Client: The site on this target, a MoaC domain-containing protein from Thermoproteus, mixes acidic and basic side chains with a hydrophobic patch and exposed backbone. How does a nanobody satisfy them all?

The target is: MMVDISAKGDVARYAEASAEASVADPIGCAVAASLAAKQAYRYIPLLHPVPLSASAECGGGAVEARAWTVWRTGVEMDALFGALVGAIAAGAASIRRLRVDTKIKGVEYRLEEPRGSVKISRPDLGYVVKAYGYIHLTSTAPIKAGSVEKGDPICAARTVAPLNAKRLCELLPVDCVKLEYANSKVEVGDDTVAVEVVLKGRDASPSLEALFAAGSALLTIWDMLKKYEKDENGQYPDTYVELGL

The starting nanobody is: DVQLVESGGGLVQAGGSLRLSCAASGFTVGNSVMYWGRQAPGKGREWVSGINPKQGHTAYASSVKGRFTISRDNAKNTLYLQMNNLKPEDTALYYCAKQVNDDDDDDSGTPVNYWGQGTQVTVSS

Predicted starting complex, target first:
């Protein structure tokens, strides 16, 4: 399940992740992304808790999240999660090319924390909302062979989606939506895994929650597949997530 | 063997420019994560700028963004740092680095990075 890192030494680690998304509130987006990156381990089940500093910049149709630590594991998933939540906070209905832009080891870089308040408008898309998303992978062969070291990513994604759908209000200043129904479907293709999340809310549209559920489920798949997706330089040149309502 | 040799440092007046070079051997610069770091007197080592392999995504520390430009010449196997609008706080030993793979199972004693010896940049007010 979770990788045993007890024998590893602490190393300075930096990661930068980005997404293409419309950004209505750059300061709110940056604050939300930075705070979320620090809490990613609570929502991505096998991610190690990491004491990290985070920053983000939002605008020009992009969210850029940064994480830095001195620790036993990298912070690329934390940066990705920050970029996802930042895009949701910015009001994006479509999030494209959510990716790791770079991972760097062995340098110190204390990040400047963005300051400001986060105010989020909830789009009203009715009480039944669907989100669709894809992770683009080098190969789905490890999934199909049942050989993923960390466990079954498909089962994990199916579980994470409805769990995280209930929990967006822990991360963002929005009212918690009372969900009457949550379902996820996961399909494995040749070089993609697709997730569909369907939520039914009471009293409010679960628009933001559907995106968060789908996005965090896809990042759970990514986290479980990191060993197979990294290139010889520890980078992810061909791996990215896209999702939308 | 991996070798990294920096050059181009010197004394420069505030507002001036310098271009640092890092000649590499034992590997192909364009196929590695490469970066510049610096160490000022009495401070820790800090990251300045990096460039990814192949497509060459570049990244910068916030303190240098807009003033510094990282680049490489794969034919000369050389990494560059163009530093414009230099400030006294940019005074430091500048070094280039080649990042080692992020393979968590490698316990062979492989270093995290290979570093050059550095080149001194001094910015006078």
């Amino acid at each position: 399940m979770m990788v045993d890192i007890s024998a590893k030494g602490d190393v300075a680690r930096y990661a930068e992740a980005s997404a293409e998304a419309s950004v209505a509130d750059p300061i709110g987006c940056a604050v939300a992304a930075s705070l979320a990156a620090k809490q990613a381990y609570r929502y991505i089940p096998l991610l190690h808790p990491v004491p990290l500093s985070a920053s983000a910049e939002c605008g020009g149709g992009a969210v850029e999240a940064r994480a830095w630590t001195v620790w036993r594991t990298g912070v690329e998933m934390d940066a990705l999660f920050g970029a996802l939540v930042g895009a949701i906070a910015a009001g994006a209905a479509s999030i494209r090319r959510l990716r790791v832009d770079t991972k760097i080891k062995g340098v110190e870089y204390r990040l400047e924390e963005p300051r400001g308040s986060v105010k989020i408008s909830r789009p009203d898309l009715g009480y039944v909302v669907k989100a669709y998303g894809y992770i683009h992978l080098t190969s789905t062969a490890p999934i199909k062979a049942g050989s993923v070291e960390k466990g079954d990513p498909i089962c994990a994604a199916r579980t994470v989606a409805p769990l995280n759908a209930k929990r967006l209000c822990e991360l963002l200043p929005v009212d918690c939506v009372k969900l009457e129904y949550a379902n996820s479907k996961v399909e494995v293709g040749d070089d993609t895994v697709a997730v569909e999340v369907v939520l039914k809310g009471r009293d409010a549209s679960p628009s933001l929650e559907a995106l968060f559920a789908a996005g965090s489920a896809l990042l759970t798949i990514w986290d479980m597949l990191k060993k197979y997706e990294k290139d010889e330089n520890g980078q992810y040149p061909d791996t990215y997530v896209e999702l939308g309502l | 063997d991996v070798q990294l040799v920096e050059s181009g440092g010197g004394l420069v007046q505030a507002g001036g420019s310098l271009r640092l070079s890092c000649a590499a051997s034992g590997f192909t610069v364009g196929n590695s994560v490469m970066y510049w770091g610096r160490q000022a007197p009495g401070k820790g080592r800090e990251w300045v700028s990096g460039i990814n392999p192949k497509q060459g995504h570049t990244a910068y520390a916030s303190s240098v963004k807009g003033r510094f430009t990282i680049s490489r010449d794969n034919a000369k196997n050389t990494l560059y740092l163009q530093m414009n609008n230099l400030k006294p706080e940019d005074t430091a030993l500048y070094y280039c680095a080649k990042q080692v793979n992020d393979d968590d199972d490698d316990d062979s004693g492989t270093p995290v990075n290979y570093w050059g010896q550095g080149t001194q940049v001094t910015v006078s007010s």

Consultant: Any polar group it buries needs a partner to replace the lost water. All structures and binding effects here are computed, not measured. Numbering runs sequentially along each chain, without an antibody scheme.

Client: In the binder's CDR3, Asp102 forms salt bridges with target Arg13 and Lys105, while Asp106 has no steady partner. Does the D102H, D106N mutant retain, exceed or fall short of the starting binding?

Consultant: It is predicted to exceed it, and both replacements are kept. His102 lies against target Glu232 and Asn233, hydrogen-bonding to the latter's backbone. Asn106 bonds to target Arg13 and the Gly9 backbone. Trimming charge from this acidic loop may help it settle, though neither replacement can be credited alone.

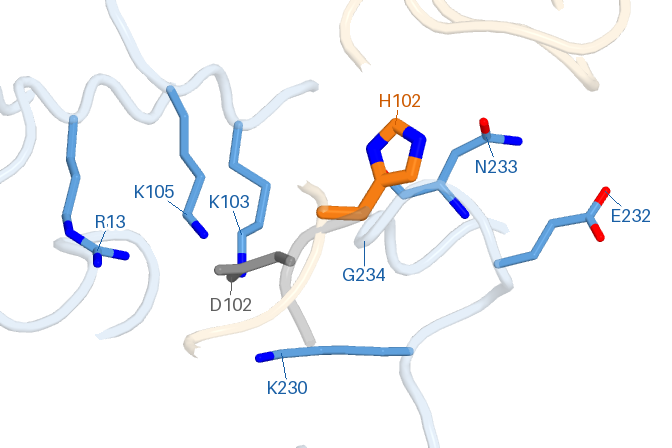
D102H near target Arg13, Lys105, Glu232 and Asn233, with the old side chain gray, the new one orange and target residues blue. The close-ups each come from a single predicted structure, whose polar contacts are dashed; some don't hold up in repeat predictions, and the text doesn't count them.

Client: Val33 in CDR1 rests against target Gln235. True or false: V33Y weakens binding.

Consultant: True, predicted binding is far weaker, so valine stays. No reliable pose emerges to explain why, but the aromatic ring may be too large for the space.

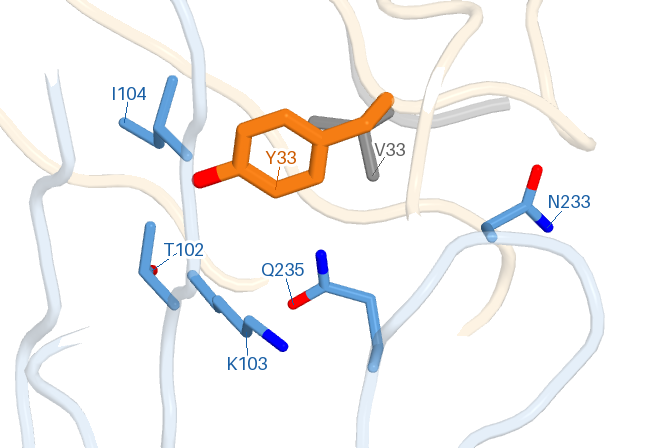
V33Y beside target Ile104, Asn233 and Gln235.

Client: Gln55 in CDR2 grazes target Arg99, binder Asn101 bonds to target Lys105, and binder His102 meets target Glu232 and Asn233. What do Q55D, N101G and H102A do to the interaction?

Consultant: They tighten it in the model, and all carry forward. Asp55 forms a salt bridge with target Arg99, and Ala102 makes backbone-to-backbone hydrogen bonds with target Glu232 and Gly234. Gly101 hardly makes contact, but smaller residues plausibly let the two backbones approach.

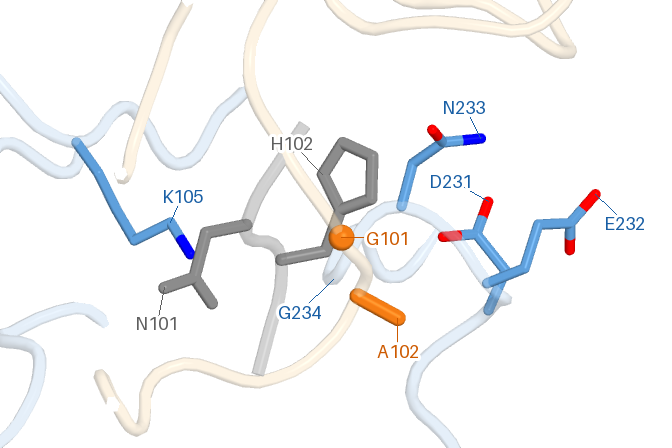
H102A and N101G beside target Glu232, Asn233 and Gly234.

Client: Binder Asn106 touches target Gly9 and Val11, and Asn113 in CDR3 bonds to the target's Gly106 backbone. Would N106I with N113E tighten or loosen the grip?

Consultant: Loosen it greatly, the prediction says, so neither is kept. There is no trustworthy pose to inspect. Losing either amide's hydrogen-bond donor could matter, as could the added charge.

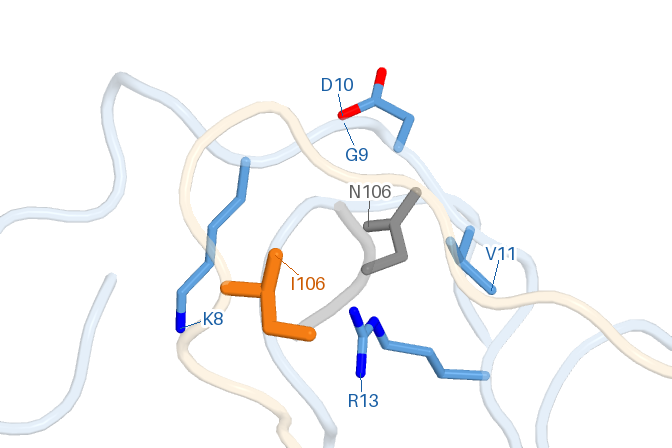
N106I laid onto the earlier design's pose, near target Gly9, Val11 and Arg13.

Client: Asn52 in CDR2 bonds to target Thr102 and the Asp101 backbone. Binder Asp105 pairs with target Lys8, and binder Asn106 touches target Gly9 and Val11. If the best design so far acquires N52R, D105I and N106W, which way does binding move?

Consultant: Sharply downward, as computed, and the mutant is dropped. Arg52 bonds to the target's Val100 and Asp101 backbone but misses Thr102. Ile105 reaches target Val11, and Trp106 meets target Arg72 and Thr73. These contacts apparently cannot repay the lost polar ones, including binder Ala102's backbone bond to target Glu232.

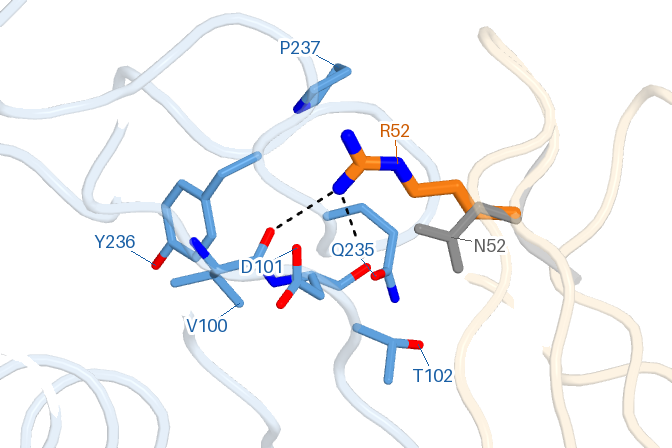
N52R beside target Val100, Asp101 and Thr102.

Client: Binder Asp105 pairs with target Lys8, and Val112 in CDR3 touches target Val11. With D105A and V112I, would the complex be more or less stable?

Consultant: About equally stable in the model, so neither is adopted. Ala105 has no steady contact, while Ile112 touches target Val11 and Lys105. Either the salt bridge is worth little or the added packing offsets its loss.

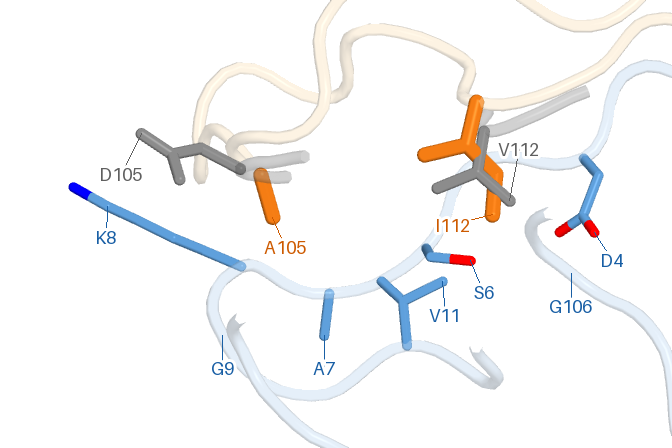
V112I and D105A near target Lys8 and Val11.

Client: Tyr35 in CDR1 contacts target Ile104 and Val107 and bonds to the Lys105 backbone. Does Y35L retain, exceed or fall short of the binding of the best design so far?

Consultant: It exceeds it in the prediction and is kept. Leu35 touches only target Ile104, while binder Asn113 gains a bond to the target's Lys105 backbone. Leucine may fit the hydrophobic patch more comfortably, though the contacts alone do not explain the gain.

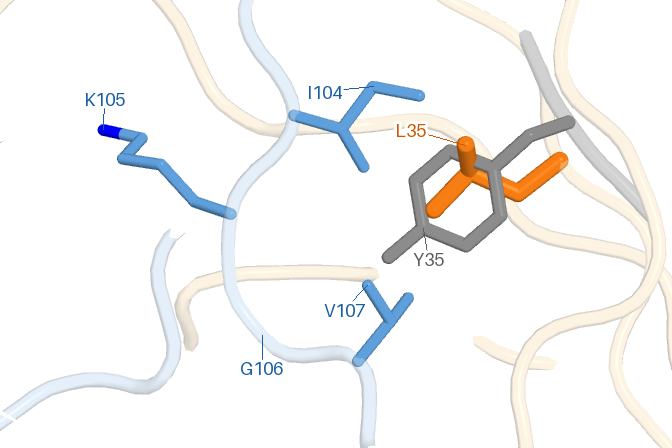
Y35L beside target Ile104, Lys105 and Val107.

Client: Binder Val33 touches target Gln235, binder Ala102 bonds to the target's Glu232 backbone, and Asp104 in CDR3 pairs with target Arg13, Lys103 and Lys230. True or false: V33S, A102H and D104Q together weaken binding.

Consultant: False; predicted binding barely shifts, and none is kept. Ser33 hydrogen-bonds to target Gln235, His102 leans on target Lys230 and Gly234, and Gln104 has no steady partner. The lost salt bridges may be worth little, perhaps because the aspartate also sits near the target's acidic Glu76.

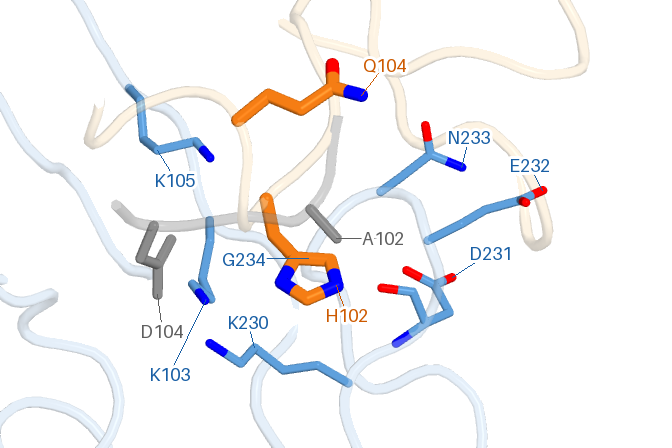
A102H and D104Q near target Lys103, Lys230, Glu232 and Gly234.

Client: In CDR2, Pro53 rests on target Asn233 and His57 on target Asp101. What do P53G and H57Q do to the interaction?

Consultant: Nothing notable; it is expected to hold, and the design stays unchanged. Gly53 only brushes target Asn233, while Gln57 keeps the target Asp101 contact and bonds to Arg99. Small gains and losses may cancel.

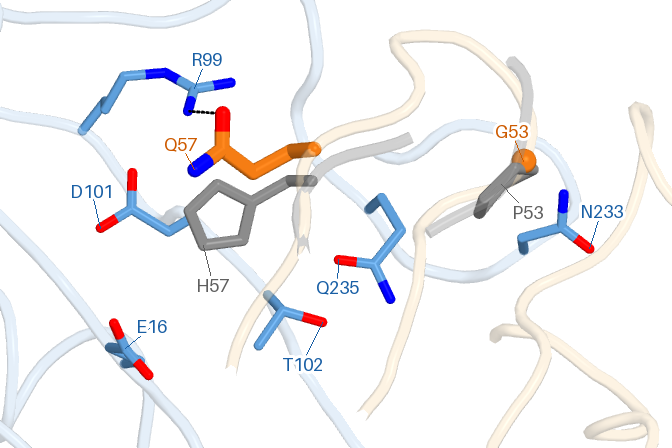
H57Q and P53G near target Arg99, Asp101 and Asn233.

Client: Binder Ala102 bonds to the target backbone at Glu232, and binder Asn113 does so at Lys105 and Gly106. Would A102V with N113H tighten or loosen the grip?

Consultant: Loosen it, as modelled, so both are dropped. Val102 loses its backbone bond, and His113 keeps the bond to target Lys105 but merely rests against Gly106. Extra bulk at either position may disturb the close approach these bonds require.

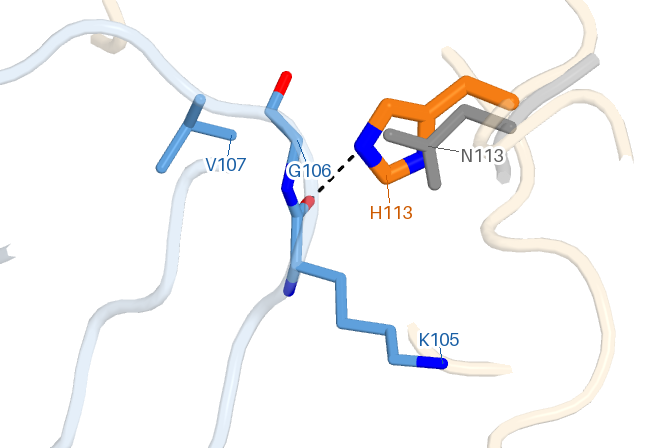
N113H beside target Lys105, Gly106 and Val107.

Client: Gln99 in CDR3 contacts target Ile104 and bonds to the Lys105 backbone, while binder Val112 touches target Val11 and Lys105. Suppose Q99L and V112F go in: where does binding move?

Consultant: Far downward, by prediction, with no dependable pose, and neither is kept. Leucine cannot make glutamine's side-chain hydrogen bond, and phenylalanine may crowd its neighbours. Either could be responsible.

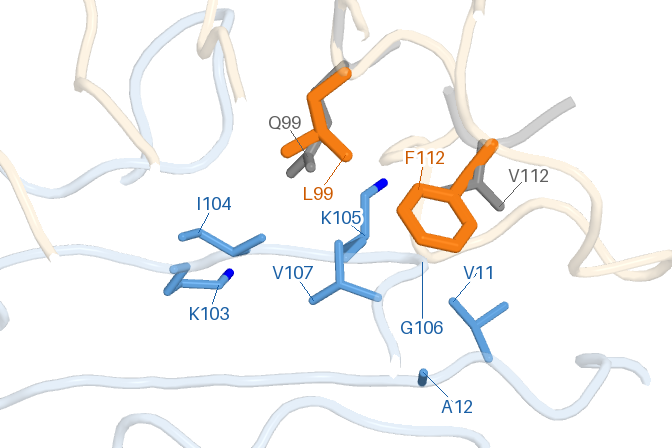
Q99L and V112F laid onto the earlier design's pose, near target Val11, Ile104 and Lys105.

Client: Binder Asn52 bonds to target Asp101 and Thr102, and binder Asp104 pairs with target Arg13, Lys103 and Lys230. Would N52P with D104S make the complex more or less stable?

Consultant: Much less stable in the model, so the mutant is set aside. Pro52 still touches target Gln235 but loses the hydrogen bonds, and Ser104 only skims target Lys105. Proline, which has no donor, is the likelier cause, since an earlier mutant tolerates losing Asp104.

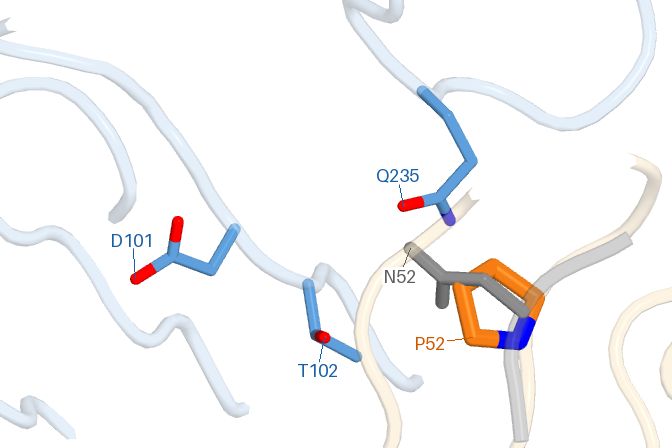
N52P beside target Asp101, Thr102 and Gln235.

Client: D104E lengthens the binder side chain that makes those same salt bridges. Does this mutant retain, exceed or fall short of the current binding?

Consultant: It is predicted to retain it, and aspartate stays. Glu104 scarcely reaches target Lys230, and binder Asp105 loses its pairing with target Lys8. This suggests that these charge pairs add little, as is common where water competes for them.

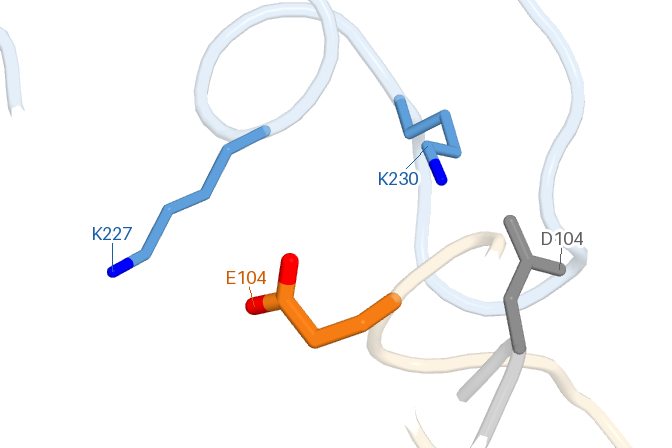
D104E near target Lys227 and Lys230, with the old binder laid onto the new pose.

Client: Binder Asn52 bonds to target Asp101 and Thr102, and binder Asn113 to target Lys105 and Gly106. True or false: N52S with N113R makes a weaker binder.

Consultant: True, far weaker as computed, so both asparagines stay. No convincing pose is available. Serine may be too short, or arginine too long, to reproduce the amide's bonds.

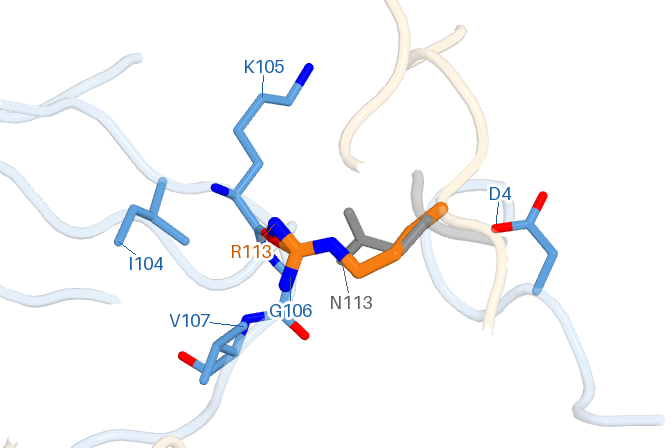
N113R near target Lys105, Gly106 and Val107.

Client: Binder Asp55 now only grazes target Arg99, binder Gly101 skims target Lys105, Glu232 and Asn233, and binder Asp104 has its salt bridges. What do D55R, G101S and D104A do to the interaction?

Consultant: Very little, according to the prediction, and none is adopted. Arg55 finds no steady partner, while Ser101 and Ala104 make only glancing contact. Both acids seem dispensable in this design.

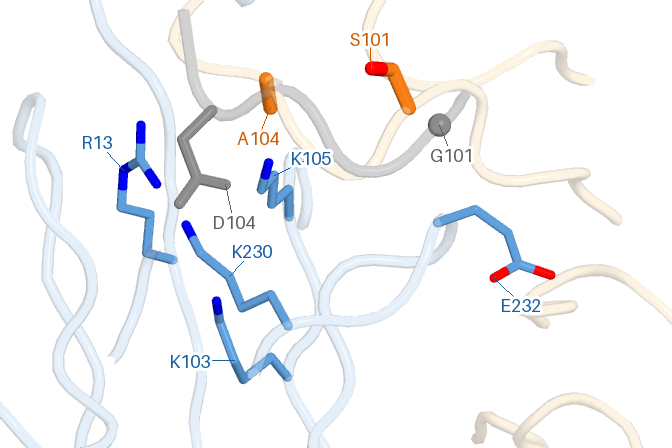
D104A and G101S near target Arg13, Lys103, Lys105 and Glu232.

Client: Binder Gly101 makes just those light contacts with target Lys105, Glu232 and Asn233. Would G101L tighten or loosen the grip?

Consultant: Neither, in the model, so glycine stays. Leu101 only brushes target Lys105, and probably finds no pocket to fill.

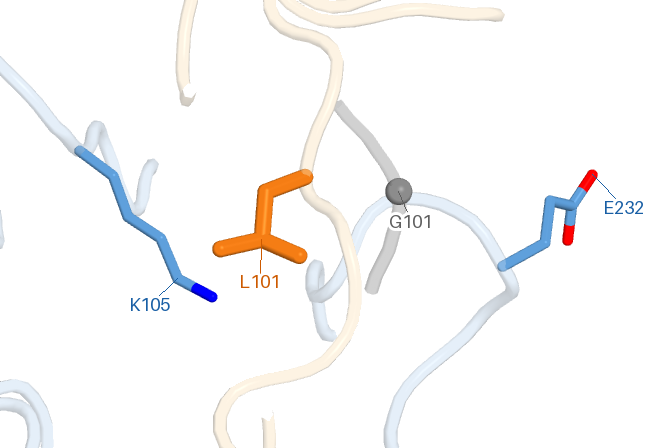
G101L near target Lys105 and Glu232.

Client: Which design is best overall?

Consultant: The one carrying Y35L, Q55D, N101G, D102A (by way of histidine) and D106N. It is predicted to bind far better than the start, with a confidently modelled interface.

Its sequence is: DVQLVESGGGLVQAGGSLRLSCAASGFTVGNSVMLWGRQAPGKGREWVSGINPKDGHTAYASSVKGRFTISRDNAKNTLYLQMNNLKPEDTALYYCAKQVGADDDNDSGTPVNYWGQGTQVTVSS

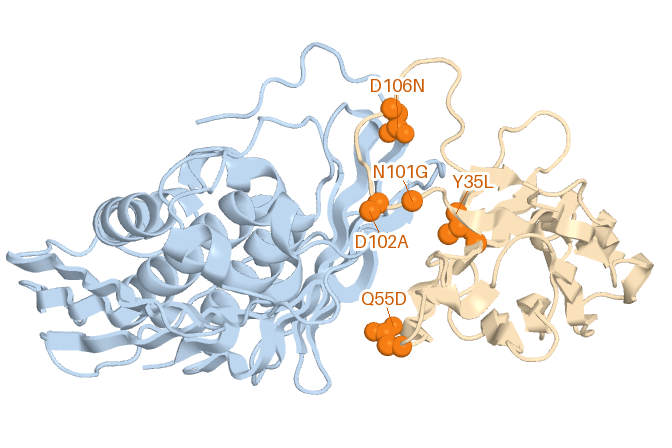
The final complex, with the target pale blue, the binder pale orange and side chains that differ from the start as orange spheres.

Client: What does this target want from a binder?

Consultant: The predictions favor compact hydrophobic packing surrounded by hydrogen bonds to the target's backbone. Binder Leu35 does better than tyrosine against target Ile104. Framework Trp47, never varied, covers target Tyr14, Ile104, Val107 and Tyr109. The amides of binder Asn52, Gln99 and Asn113 bond along the target from Asp101 to Gly106. Every mutant replacing one fares worse, although each carries other replacements too. A small residue at binder position 102 appears to suit the target's Glu232 loop, though histidine can be accommodated.

The predictions argue against replacing those amides, against tyrosine at binder position 33 and, less certainly, against large hydrophobic residues at 106 or phenylalanine at 112. Binder positions 55, 101 and 104 accept varied side chains, so on this charged surface, fit and backbone hydrogen bonds appear to deserve priority over salt bridges.